Interviewer: One methionine on this target, a cupin domain-containing protein, lies where both chains of the starting antibody Fv can reach it. The target sequence is: MENKLCCLNLNDMACIPMLPGAKARFIHSKNMSLVYWDFEAGAGMTEHTHPHEQILNLLEGSFEMNVGGHTLRLEAGAVLVIPPHVPHSGKALTACRALDVFYPVREDFQNLQAEYELQVKGRG

The starting Fv, numbered sequentially along each chain, is: VH: EVQLQQSGPELEKPGASVKISCMASGYTSKYPGINWVKQSNGKSLEWIGNIHLEYGSKRYNQKFKDKATLTVDKSSSTAYMQLKSLTSEDSAVYYCARSPEDYPFPGPLLYWGQGTSVTVSS VL: DIVMTQSPATLSVTPGDRVSLSCRASQSVGFMLHWYQQKSHESPRLLIKYNSPSNIPSRFSGSGSGSDFTLSINSVEPEDVGVYYCQNTVGFPLTFGSGTKLEIK

How does it sit?

Designer: That methionine is M18, touched by heavy-chain F105 and light-chain M32. The heavy chain also covers the loops around H48 and H85, while the light chain lies along the helix bearing L112 and E115. Residues I name without a chain are the target's. Every structure and outcome here is computed, not measured.

Interviewer: We begin with heavy-chain Y31F, Y55H and S57P. Heavy-chain Y55 rests on H85 and P87 and hydrogen-bonds to the P84 backbone, while the other two graze H85 and P87 respectively. Would this variant outcompete the starting design?

Designer: No, it is predicted to lose. It finds no reliable pose, and I cannot separate the three mutations.

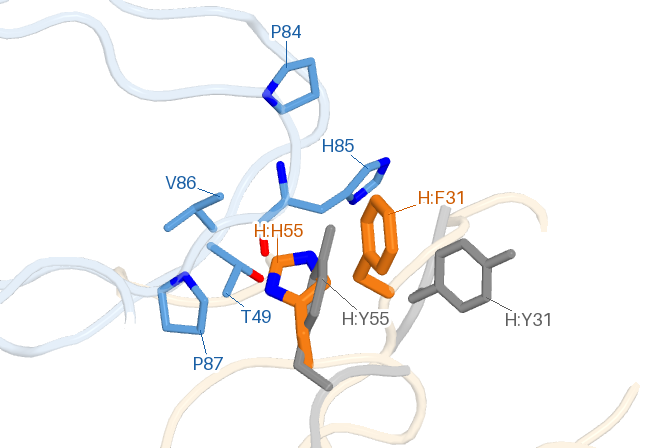
Heavy-chain Y55H and Y31F near H85 and P87, with old side chains gray, new ones orange and target residues blue. Only one of the repeated predictions is pictured each time, with dashes for its possible hydrogen bonds; only those that persist from model to model count as bonds in the text.

Interviewer: Next, heavy-chain Y55W replaces that same tyrosine, and light-chain V90I replaces a valine lying against L19 and P20. Is that an improvement?

Designer: No, a predicted regression, with the placement uncertain. Both side chains grow, so crowding is possible at either spot.

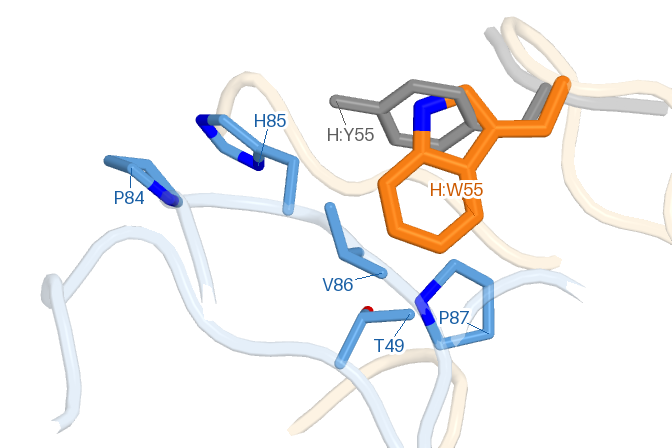
Heavy-chain Y55W near P84, H85 and P87.

Interviewer: Take heavy-chain Y31L and Y103S with light-chain Y50R. The first tyrosine brushes H85 and the second touches L112. The third meets L112 and E115, with a backbone hydrogen bond to Q119. Is binding worse?

Designer: Yes, worse in the prediction, and no clear pose emerges. Losing three aromatic rings may remove too much packing surface.

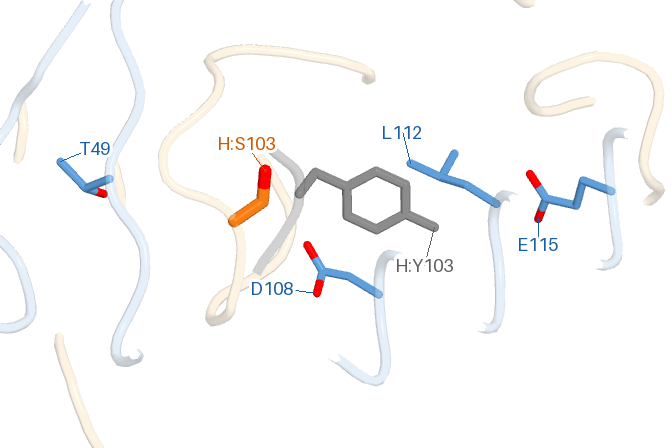
Heavy-chain Y103S near D108 and L112.

Interviewer: Heavy-chain S57T stands alone, at a serine that just reaches P87. Would it beat the incumbent, our best design so far?

Designer: No, it would plausibly lose, as it has no dependable modelled pose. Such a faint contact does not explain why an added methyl matters.

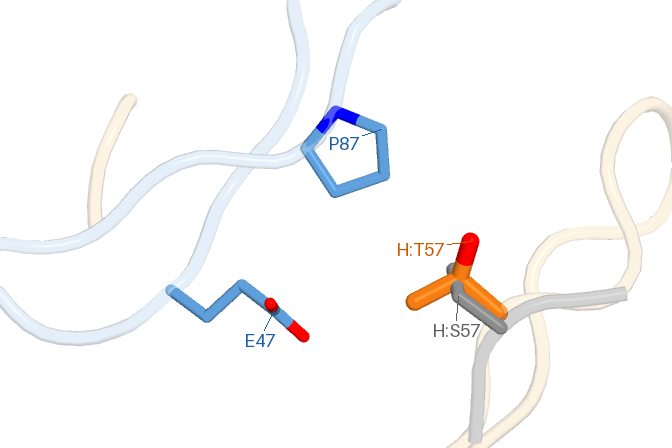
Heavy-chain S57T near E47 and P87.

Interviewer: Now heavy-chain Y55P, P104W and F105Y. Besides the tyrosine by H85, these replace a proline that touches F109 and hydrogen-bonds through its backbone to H48, and a phenylalanine among M18, L19, W37 and M45. Does binding improve?

Designer: No, it is predicted to regress, without a settled pose. Moving prolines could reshape two binding loops, though no single mutation can be blamed.

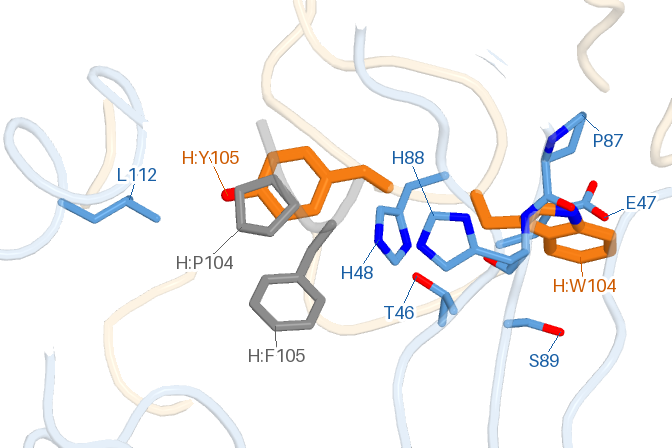
Heavy-chain P104W and F105Y near T46, H48 and L112.

Interviewer: Heavy-chain K30F changes a lysine resting on P51, and heavy-chain Y55K changes the tyrosine on H85 and P87. Is this pair worse?

Designer: Yes, predicted worse, with no trustworthy placement. A flexible, charged lysine may be a poor substitute for a ring against H85, but its companion could also be responsible.

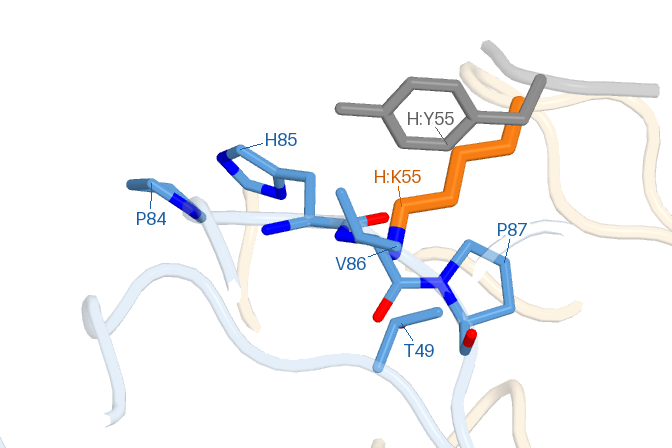
Heavy-chain Y55K near P84, H85 and P87.

Interviewer: Heavy-chain L110D alters a CDR-H3 leucine with no lasting target contact. Would it outcompete the incumbent?

Designer: Yes, it is predicted to, and it becomes the incumbent. The aspartate makes no lasting contact either, but the pose shifts. Heavy-chain Y103 leaves L112 for H50, P51 and H52, while heavy-chain H52 loses T49 and heavy-chain Y55 loses P87. I infer an indirect effect, perhaps on how CDR-H3 sits.

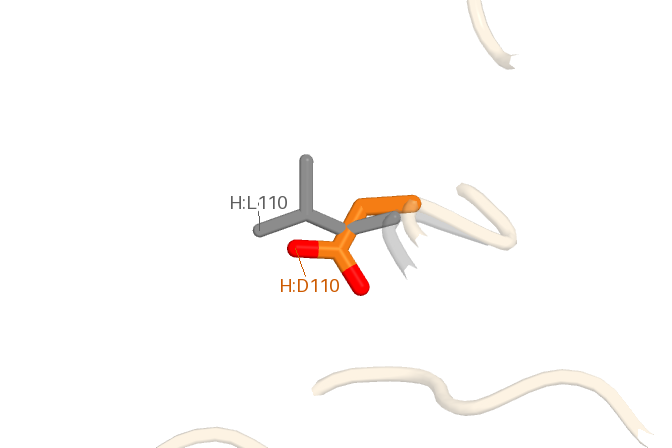
Heavy-chain L110D, with the old binder overlaid on the new pose and no target residue close enough to draw.

Interviewer: The next step combines heavy-chain Y55F, E101G and D102G. The tyrosine now lies on P51 and H85, the glutamate touches D108, and the aspartate has no regular partner. Is it an improvement?

Designer: Yes, a predicted improvement, and all three carry forward. The phenylalanine keeps both contacts, so the hydroxyl looks dispensable in this pose. The glycines only skim D108. Heavy-chain Y103 gains a backbone hydrogen bond to D108, heavy-chain R59 bonds to the E47 backbone, and heavy-chain Y31 reaches P51, although heavy-chain F105 loses W37 and F109. Removing two acids near D108 may relieve repulsion, but the credit belongs to the group.

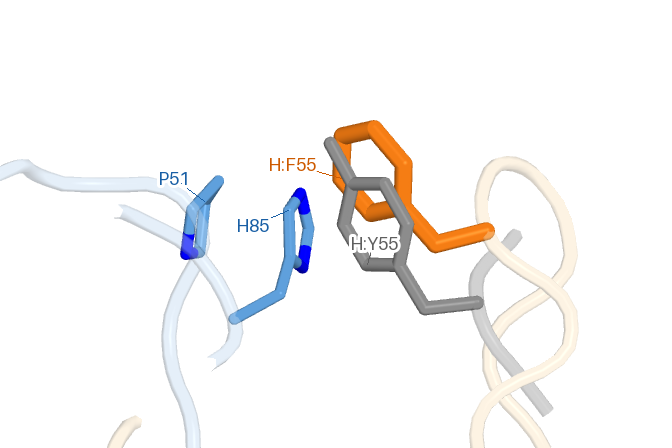
Heavy-chain Y55F beside P51 and H85.

Interviewer: Light-chain Y50F takes the hydroxyl from a ring lying on L112 and E115. Is that worse?

Designer: Yes, far worse by prediction. The ring keeps E115 but trades L112 for Q119, and a backbone hydrogen bond to R123 appears. Heavy-chain F105 regains F109, while heavy-chain Y31 loses P51. The hydroxyl may help position the ring on the helix, though these contacts hardly explain so large a drop.

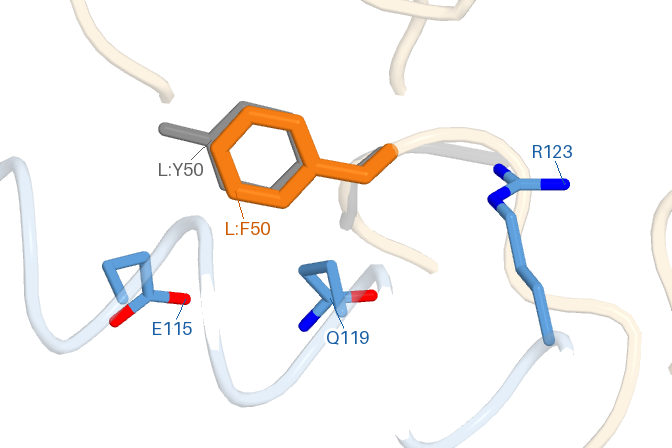
Light-chain Y50F near E115, Q119 and R123, with the old binder overlaid on the new pose.

Interviewer: Heavy-chain F105Y now comes by itself, at the ring surrounded by M18, L19, M45 and L112. Would it outcompete the incumbent?

Designer: No, it is predicted to lose badly, and no convincing pose remains. Those neighbours are all nonpolar, so the hydroxyl probably lacks room or a good hydrogen-bond partner.

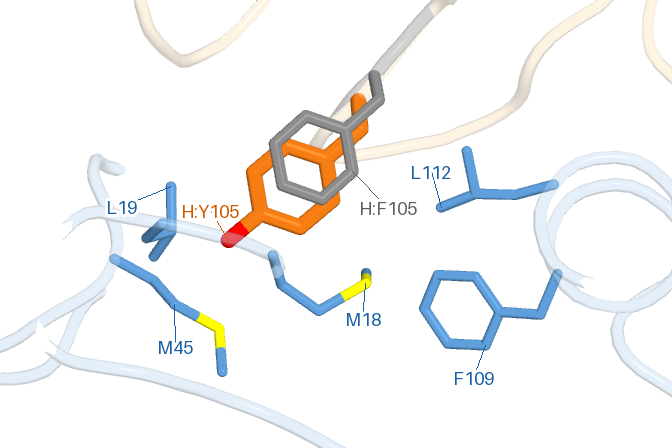
Heavy-chain F105Y among M18, L19, M45, F109 and L112.

Interviewer: Heavy-chain F105P changes that same ring, together with heavy-chain Y103E. That tyrosine spans T49 through H52 and makes backbone hydrogen bonds with R106 and D108. Does binding improve?

Designer: No, the predicted regression is large, and the pose is unresolved. Proline probably cannot fill the phenylalanine's space, and glutamate swaps a broad ring for a negative charge near D108. Either could account for it.

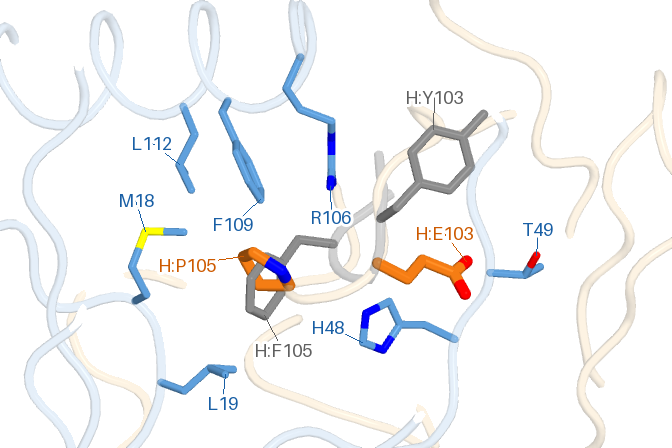
Heavy-chain Y103E and F105P near M18, L19, T49 and R106.

Interviewer: Light-chain G30V and G91Q replace two glycines, neither in steady contact with the target. Is the variant worse?

Designer: No, it is predicted to be better, so both are kept. The valine settles against P17, L19 and P20. Light-chain S28 gains P20, light-chain F31 gains P17, and light-chain M32 picks up M18 again. A small hydrophobic side chain plausibly suits this nonpolar stretch. The glutamine finds no steady partner, but I cannot exclude an indirect contribution.

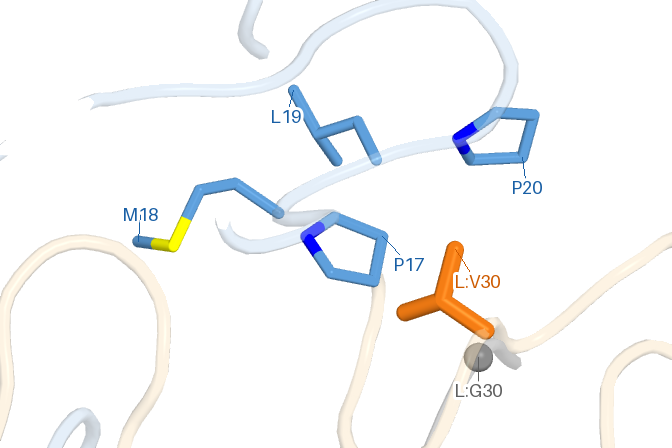
Light-chain G30V beside P17, M18, L19 and P20.

Interviewer: Consider heavy-chain P100L with light-chain F92L. Neither original residue holds a persistent contact in the incumbent. Would this pair come out ahead?

Designer: No, it is expected to fall behind. Neither leucine gains a stable contact, so the interface offers no explanation. The originals may support loop shape.

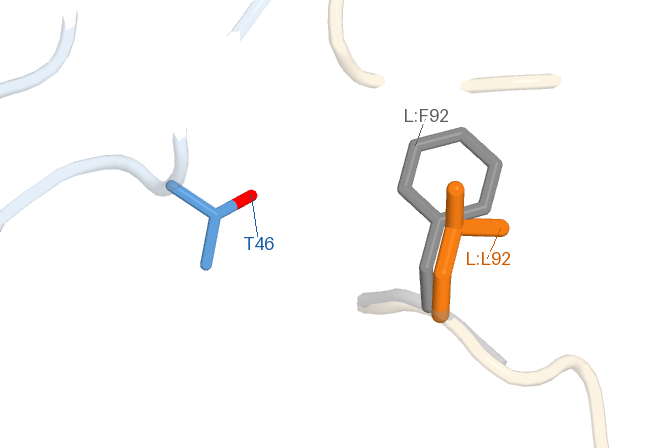
Light-chain F92L near T46.

Interviewer: What about heavy-chain H52Y and P104G with light-chain V90L? The histidine has no steady partner, the proline sits on M45 and H48, and the valine grazes M18 and L19. Is that an improvement?

Designer: No, a computed regression. The leucine packs against L19 and P20, but the tyrosine finds nothing lasting, and the glycine loses M45 and barely reaches H48. Losing proline's packing and stiffness may outweigh any gain, though this step does not isolate it.

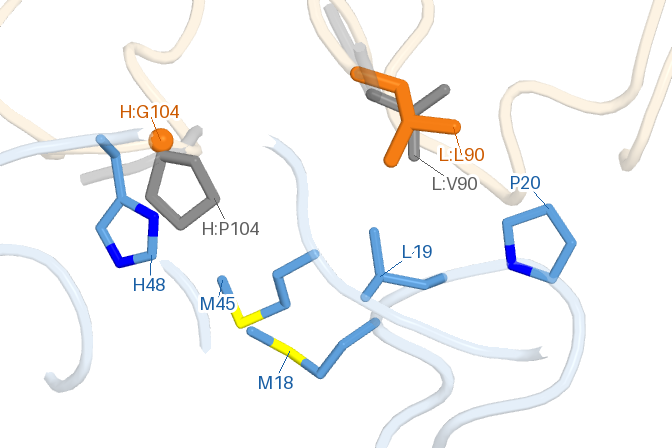
Light-chain V90L and heavy-chain P104G near L19, P20, M45 and H48.

Interviewer: Which design is best overall?

Designer: The one carrying heavy-chain Y55F, E101G, D102G and L110D with light-chain G30V and G91Q. It is predicted to bind far better than the start, although its modelled interface is only moderately certain. Its sequence is: VH: EVQLQQSGPELEKPGASVKISCMASGYTSKYPGINWVKQSNGKSLEWIGNIHLEFGSKRYNQKFKDKATLTVDKSSSTAYMQLKSLTSEDSAVYYCARSPGGYPFPGPLDYWGQGTSVTVSS VL: DIVMTQSPATLSVTPGDRVSLSCRASQSVVFMLHWYQQKSHESPRLLIKYNSPSNIPSRFSGSGSGSDFTLSINSVEPEDVGVYYCQNTVQFPLTFGSGTKLEIK

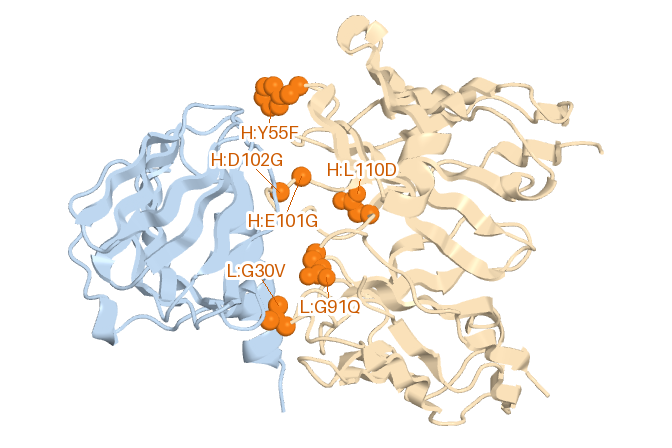
The final complex, with the target pale blue, the binder pale orange and the side chains that differ from the start as orange spheres.

Interviewer: What does this target want from a binder?

Designer: The predictions favor a nonpolar centre, with phenylalanine at heavy-chain 105 against M18, L19, M45 and L112. On the helix they favor tyrosine at light-chain 50, alongside light-chain F31 on L112 and Y116 and a salt bridge from light-chain K49 to E115.

With less certainty, because those mutations come in groups, they favor aromatic rings at heavy-chain 103 and 55 around P51, proline at heavy-chain 104, and a small hydrophobe at light-chain 30 against P17 through P20. Aspartate at heavy-chain 110 is favored too, apparently indirectly.

They argue most strongly against adding a hydroxyl at heavy-chain 105 or removing the one at light-chain 50, and more tentatively against acidic side chains facing D108.